# Side-chain swaps in an antibody Fv against a Complex 1 LYR protein

The target was a Complex 1 LYR protein domain-containing protein from Eumetazoa.

Target sequence: MAAAQVHRMKMLSLYREMLREAQKFTGYNYRMYAVRRIQDAFRENKSETNPELIEGYIKKAQDNLPIIRRQATISQLYTEPKLVIESDTAKKS

Starting antibody Fv, numbered sequentially along each chain: VH: EVKLVESGGGLVKPGGSLKLSCAASGFTFDDFAMSWVRQTPEKRLEWVVSINILGTAYYLDSVKGRFTVSRDNARNILYLQMTSLRSEDTAMYFCARDQYGPGFDDDDEEVWGAGTSVTVSS VL: DVLMTQTPLSLPVSLGDQASISCRSSQTLDFLGSDSYLDWFLQKPGQSPKLLIYKVSDRASGVPDRFSGSGSGTDFTLKISRVEAEDLGVYYCFQSFHHPPTFGGGTKLEIK

A model of the two together, with the target as the first chain:
Amino acid sequence: MAAAQVHRMKMLSLYREMLREAQKFTGYNYRMYAVRRIQDAFRENKSETNPELIEGYIKKAQDNLPIIRRQATISQLYTEPKLVIESDTAKKS
Amino acid sequence: EVKLVESGGGLVKPGGSLKLSCAASGFTFDDFAMSWVRQTPEKRLEWVVSINILGTAYYLDSVKGRFTVSRDNARNILYLQMTSLRSEDTAMYFCARDQYGPGFDDDDEEVWGAGTSVTVSS
Amino acid sequence: DVLMTQTPLSLPVSLGDQASISCRSSQTLDFLGSDSYLDWFLQKPGQSPKLLIYKVSDRASGVPDRFSGSGSGTDFTLKISRVEAEDLGVYYCFQSFHHPPTFGGGTKLEIK
């Protein structure tokens, strides 16, 4: 199994997990934005074959997953919260 | 090839019930949100309901409480249970795969079936 | 609900003409300065709707470059540079940012 195939499987797993967390948002507008931003980011990188670039994308996704998880939890406590994901940041919360 | 085939439409009286089915093939069904969209006799298109990959459903307000969407990921079937049908529910009902699936090596574009006709009339 | 108003309702053309279809939303579809979730569908006679343009201007697979979409905020336009017979049908715009997602009323492109 080539290293690129292993990285591809990791990306798909992270992608699905990020989508599952984003779909827990309670505000329709922010849920759709979060889901689509995740889909667009993965689509932009789907044909990348450079292992170093792929590893960077994996790390960025891993860093963003807890941010999305926290924002989804916050949205469930408030009707339409202002979301950190909207400020185009990969920073941990 | 992505294919969606709707069935279960028919003629029903107001207050009646129908269950629509959509058989899906040619893609990983579990990875896509799915929708029902209807087209009235006046050719207006109206989104009815979506169901996401977690099984959470979002309804048009006018059908909420009367329609129930479900998915059978083992059989690749999307359902729409309709109850308390009204004349304004008369339409061609389309099954649609929402755009933006997982993206890797698959066509992620929105695809619609051919539709199944529902007529609610006395 | 976000009202999507299309003009004209009917657009008679000769083959080879340029066609322009307008879609206006009752609320802005702009979000965070860049992406609008405005799609265009074409329903050819006897067929179900098919995606033509997504995210305002991105052509779906197999859509010829004579189709172009533009716009932002509340005003969006679909242009066909040279109408062909296969382009005839009803065009719908569609917003999927505001709940509920809503379609325009349709524009019928037909031969004079």

All structures and binding effects described here came from computation rather than measurement.

## 1. Light F97L

Light F97L, in CDR-L3, came out ahead of the starting design in the prediction and became the reference, the design on which further swaps were made. Phenylalanine had rested against target N29 and formed a backbone hydrogen bond with it. Leucine kept the packing without that bond, while heavy Y100 gained a backbone hydrogen bond to target Y15. A smaller aliphatic side chain apparently sufficed beside target N29, although the local contacts did not explain the gain.

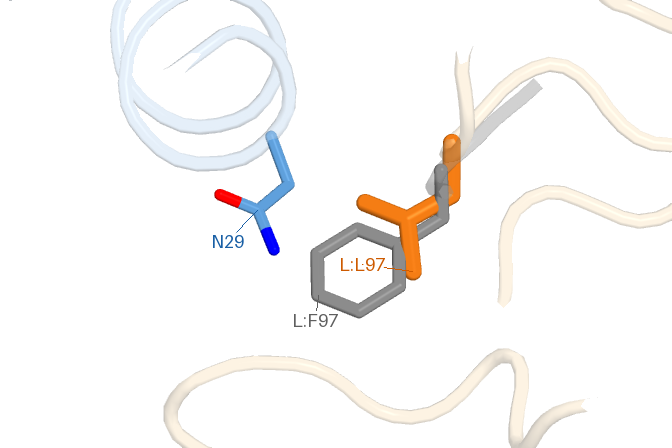
Light F97L beside target N29, with the old side chain in gray, the new one in orange and the target in blue. In every panel, a dashed line is a polar contact in that particular model; only those that persist from model to model count as bonds in the text.

## 2. Light L32F

Predicted binding was essentially unchanged by light L32F, in CDR-L1, and the reference was kept. Phenylalanine lay against target Y30 and Y33, as leucine had, while heavy Y100 lost its backbone hydrogen bond to target Y15. The tyrosine surface seemed to accept either hydrophobic side chain.

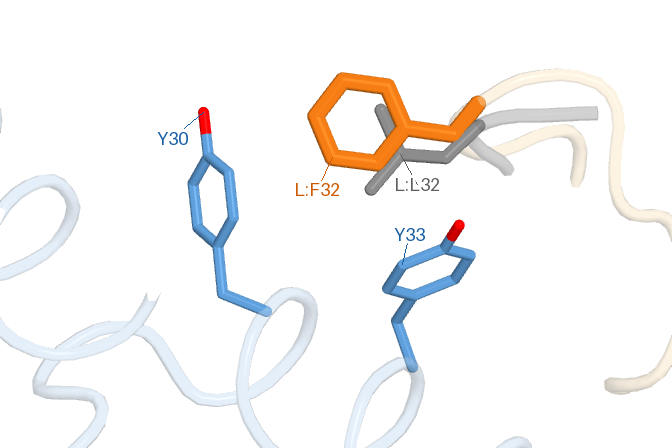
Light L32F with target Y30 and Y33.

## 3. Light H99V

The CDR-L3 swap light H99V was predicted to be severely damaging and was discarded. Histidine had packed against target Y28. The variant could not be placed reliably on the target, so its contacts were unknown. A flat imidazole can cover a tyrosine ring in a way that short, branched valine cannot, which may account for the loss.

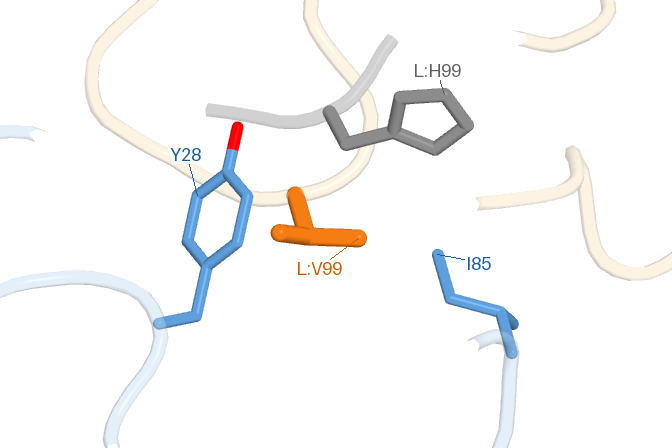
Light H99V with target Y28 and I85.

## 4. Light Y37I

With light Y37I, in CDR-L1, the variant came out behind in the prediction, and tyrosine stayed. It had lain against target R36, but no dependable binding geometry emerged for isoleucine. Aromatic rings offer arginine a broad, electron-rich face, and removing that face was a plausible cause.

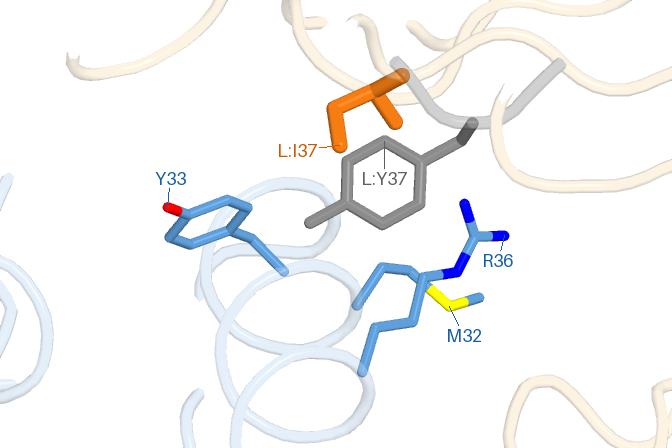
Light Y37I with target M32, Y33 and R36.

## 5. Heavy G103D

Heavy G103D, in CDR-H3, improved predicted binding and was carried forward. Glycine had only grazed target K46, whereas aspartate formed a backbone hydrogen bond with it.

The surrounding contacts shifted as well. Heavy D31 gained packing against target R16, and heavy I53 against target R20 and Q23. Heavy Y100 lost its backbone bond to target Y15 and its packing against Q39, and heavy P102 left target L12. The benefit may have come from this resettling, since the new carboxylate formed no salt bridge.

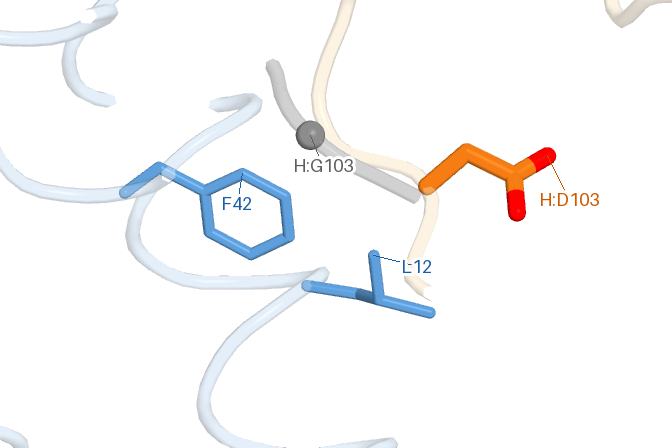
Heavy G103D with target L12 and F42, the earlier binder superimposed on the new pose.

## 6. Heavy G101Y + light L32I + light Y37E

The combination heavy G101Y + light L32I + light Y37E fell far behind in the prediction and was not kept. In CDR-H3, glycine had scarcely reached target F42, while the new tyrosine lay against target R16 and L19 and hydrogen-bonded to R20. Light I32 only brushed target Y30 and Y33, where leucine had packed. Light E37 stayed against target R36 and added a salt bridge.

Heavy P102 and D103 gained polar contacts with target R16, but heavy D31, I53 and L54 lost their packing against target R16, L19 and R20, respectively. CDR-H3 may have displaced the other heavy-chain loops, though no individual swap could be blamed.

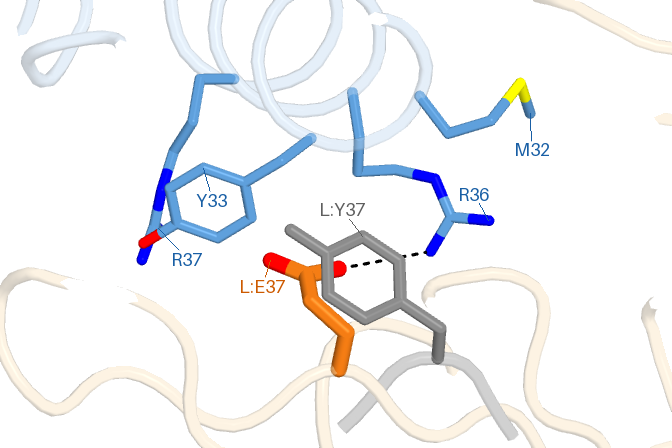
Light Y37E with target M32, Y33, R36 and R37.

## 7. Light L32F

Light L32F, now made on the reference carrying heavy D103, was predicted to be tolerated, with no clear gain, and leucine was retained. The ring preserved the packing against target Y30 and Y33 and also reached target E86. That additional contact appeared to be worth little.

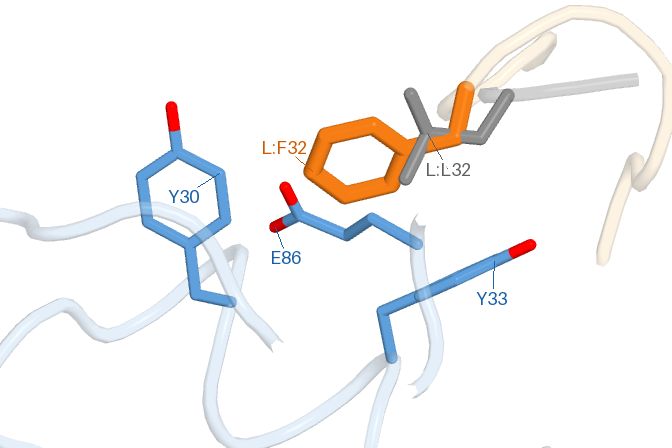
Light L32F with target Y30, Y33 and E86.

## 8. Heavy L54Y

Predicted binding was sharply reduced by heavy L54Y, in CDR-H2, so the reference stood. Leucine had nestled against target R20, Q23 and K24, polar residues whose methylene groups provide a nonpolar surface. The variant yielded no trustworthy model of the complex. The longer, rigid tyrosine may have been too large for this site.

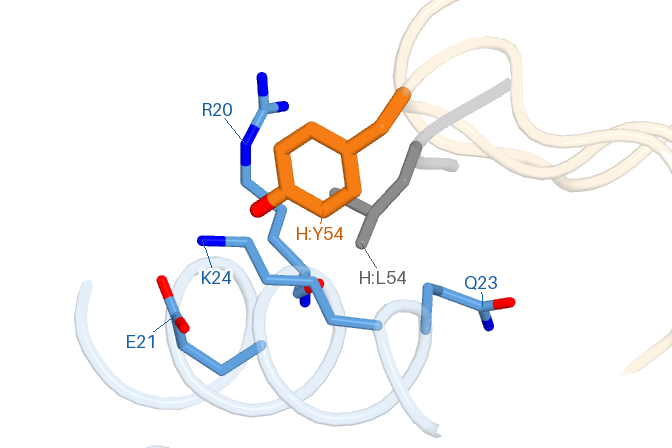
Heavy L54Y with target R20, E21, Q23 and K24.

## 9. Heavy F104E

Heavy F104E, in CDR-H3, was predicted to be highly damaging and was dropped. Phenylalanine had been surrounded by target R8, M11, L12, F42 and K46, of which glutamate retained only K46. Heavy D31 also lost packing against target R16, and heavy P102 against target L19. Despite its basic residues, this patch seemed to need hydrophobic bulk, and a carboxylate is costly to strip of water in such surroundings.

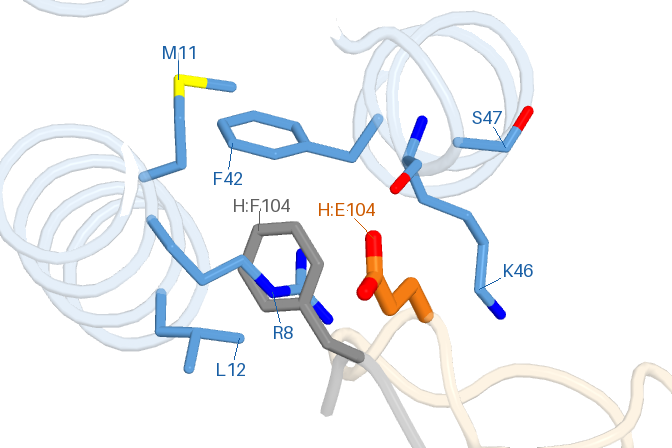
Heavy F104E with target R8, M11, L12, F42 and K46.

## 10. Heavy D98P + heavy Q99D + light Y37F

Together, heavy D98P + heavy Q99D + light Y37F were predicted to be advantageous, and this variant became the reference. Heavy position 98, in CDR-H3, made no persistent target contact before or after. Heavy Q99 had packed against target R36 and Q39 and hydrogen-bonded to R43, whereas aspartate kept only the Q39 contact. Light F37 spread its packing from target R36 to include M32 and Y33.

Target K46 gained a hydrogen bond with heavy Y100 and a salt bridge with heavy D107. Target R36 exchanged its hydrogen bond with light S96 for a backbone hydrogen bond with light D35. Losing the hydroxyl may have seated the ring better, and proline may have shaped the loop, but the contributions could not be separated.

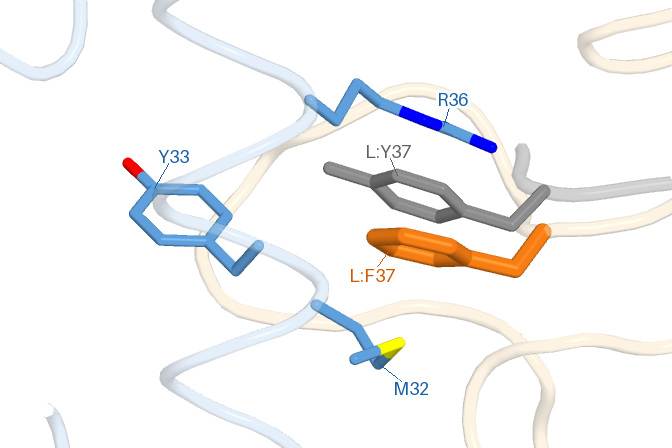
Light Y37F with target M32, Y33 and R36.

## 11. Light P101K

The CDR-L3 variant light P101K came out about level in the prediction and was not adopted. Proline had skimmed target Y28, and lysine made similarly faint contact with Y28 and M32. Heavy Y58 gained a hydrogen bond to target R31, while light L97 lost the backbone hydrogen bond to target N29 that it made in the current reference. The position appeared peripheral to recognition.

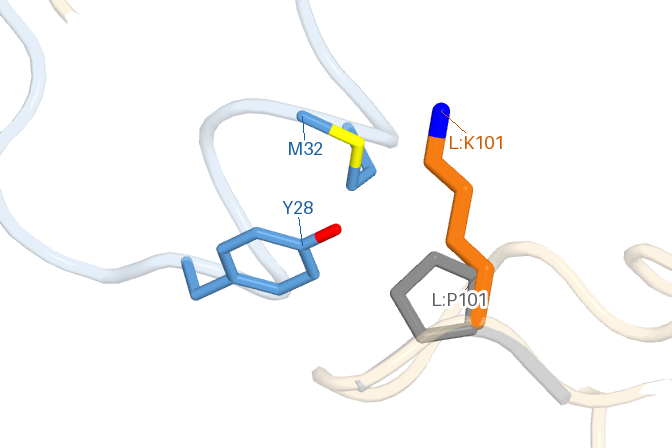
Light P101K with target Y28 and M32.

## 12. Heavy I53K

Heavy I53K, in CDR-H2, greatly reduced predicted binding and was rejected. Isoleucine had fitted against target L19, R20 and Q23, but with lysine the placement of the antibody was uncertain. The swap probably both removed a compact hydrophobic contact and brought a positive charge close to target R16 and R20.

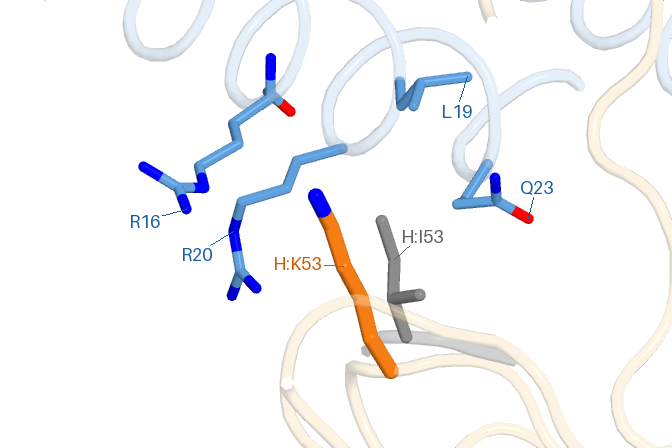
Heavy I53K with target R16, L19, R20 and Q23, the variant superimposed on the earlier pose.

## 13. Heavy D99Q + heavy Y100W + heavy P102G

The prediction put heavy D99Q + heavy Y100W + heavy P102G far behind, leaving the reference in place. Glutamine only grazed target Q39 and R43, where aspartate had packed against Q39. Tyrosine had engaged target Q39, R43 and K46, but tryptophan lay instead against L12, Y15, R16 and L19. Glycine gave up proline's packing against target R16 and L19.

Heavy D103 and D106 lost their backbone hydrogen bonds to target K46, and heavy F104 left target M11, although heavy D108 gained a salt bridge to target R43. The swaps seemed jointly to have rearranged CDR-H3 into a less suitable shape.

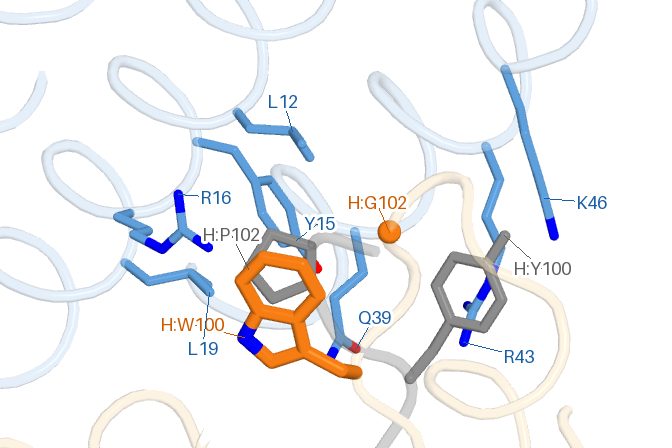
Heavy Y100W + heavy P102G with target L12, Y15, R16, L19, Q39, R43 and K46.

## 14. Light H98Y

Light H98Y, in CDR-L3, left predicted binding about the same, and histidine was kept. Its hydrogen bond to target N29 gave way to glancing contact with Y28 and N29. Among other shifts, heavy D99 gained a salt bridge to target R36, light D35 lost its backbone bond to that arginine, and heavy Y100 moved its hydrogen bond from target K46 to D40. Gains and losses may have cancelled.

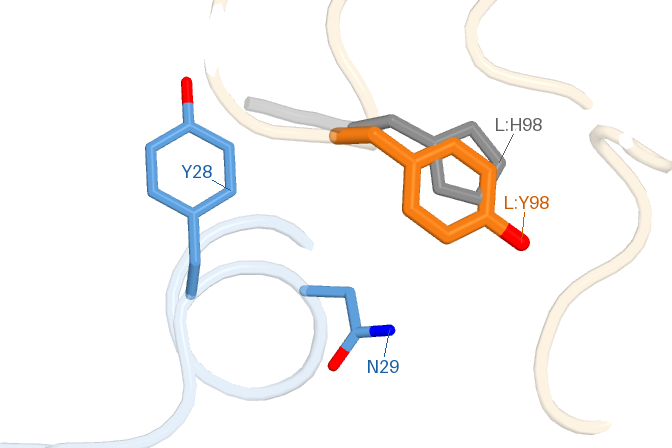
Light H98Y with target Y28 and N29.

## 15. Light L97P

For light L97P, predicted binding was much reduced, and the swap was set aside. Leucine had both packed against target N29 and formed a backbone hydrogen bond with it, while proline lay against target M32 instead. Light S96 gained a backbone bond to target Y28, and light D35 lost its bond to target R36. Other variants had shed the N29 hydrogen bond without penalty, so lost packing or proline's constraint on CDR-L3 was the likelier cause.

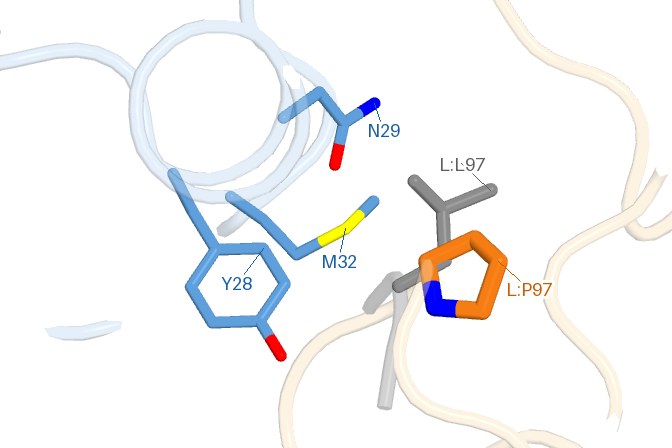
Light L97P with target Y28, N29 and M32.

## 16. Heavy D31T

In CDR-H1, heavy D31T was predicted to be strongly damaging and was not retained. Aspartate had lain against target R16 in a salt bridge, whereas threonine made no lasting target contact. Heavy Y100 and D107 also lost their bonds to target K46, though heavy Y100 and P102 found new packing. The charge pair may have helped to position the heavy chain.

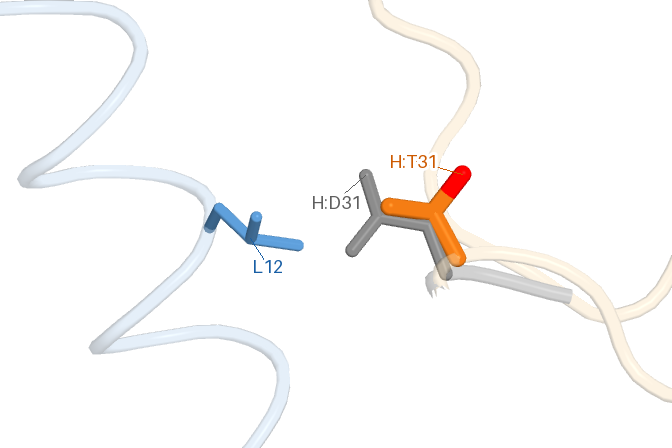
Heavy D31T with target L12, the earlier binder superimposed on the new pose.

## The final design and what the target favored

The best design was variant 10, which carried heavy D98P + heavy Q99D + heavy G103D + light Y37F + light F97L. It came out far ahead of the start in the prediction, with a confidently modelled interface.

Final sequence: VH: EVKLVESGGGLVKPGGSLKLSCAASGFTFDDFAMSWVRQTPEKRLEWVVSINILGTAYYLDSVKGRFTVSRDNARNILYLQMTSLRSEDTAMYFCARPDYGPDFDDDDEEVWGAGTSVTVSS VL: DVLMTQTPLSLPVSLGDQASISCRSSQTLDFLGSDSFLDWFLQKPGQSPKLLIYKVSDRASGVPDRFSGSGSGTDFTLKISRVEAEDLGVYYCFQSLHHPPTFGGGTKLEIK

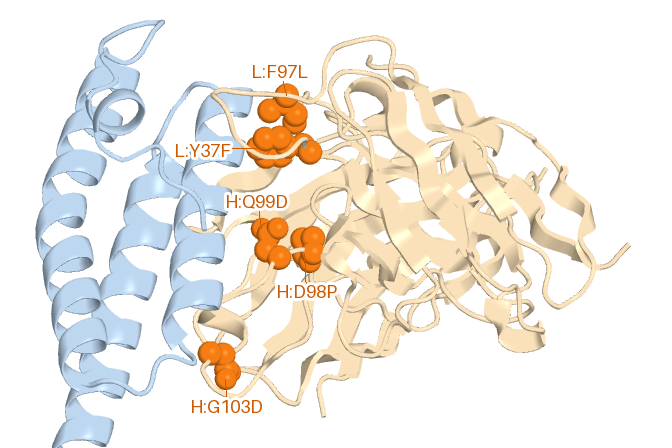
The final complex, with the target in pale blue, the binder in pale orange and side chains that differ from the start as orange spheres.

On this basic, helical surface, the predictions favored well-fitted hydrophobic side chains flanked by acids. Heavy F104 covered the patch around target M11, L12 and F42, and aliphatic heavy I53 and L54 suited the stretch from target L19 to K24. An acid was preferred at heavy 31, opposite target R16, while heavy Y100 and the acidic CDR-H3 engaged target R43 and K46.

In the light chain, the predictions favored an aromatic ring at 37 against target R36, leucine at 97 beside target N29, and histidine at 99 against target Y28. Light 32 accepted leucine or phenylalanine, and light 98 and 101 tolerated the swaps tried.

The predictions argued against a charge at heavy 53 or 104, a larger ring at heavy 54, branched aliphatic residues at light 37 or 99, and proline at light 97. Combinations that put bulkier aromatics at heavy 100 or 101 also fared poorly, even when they created new salt bridges.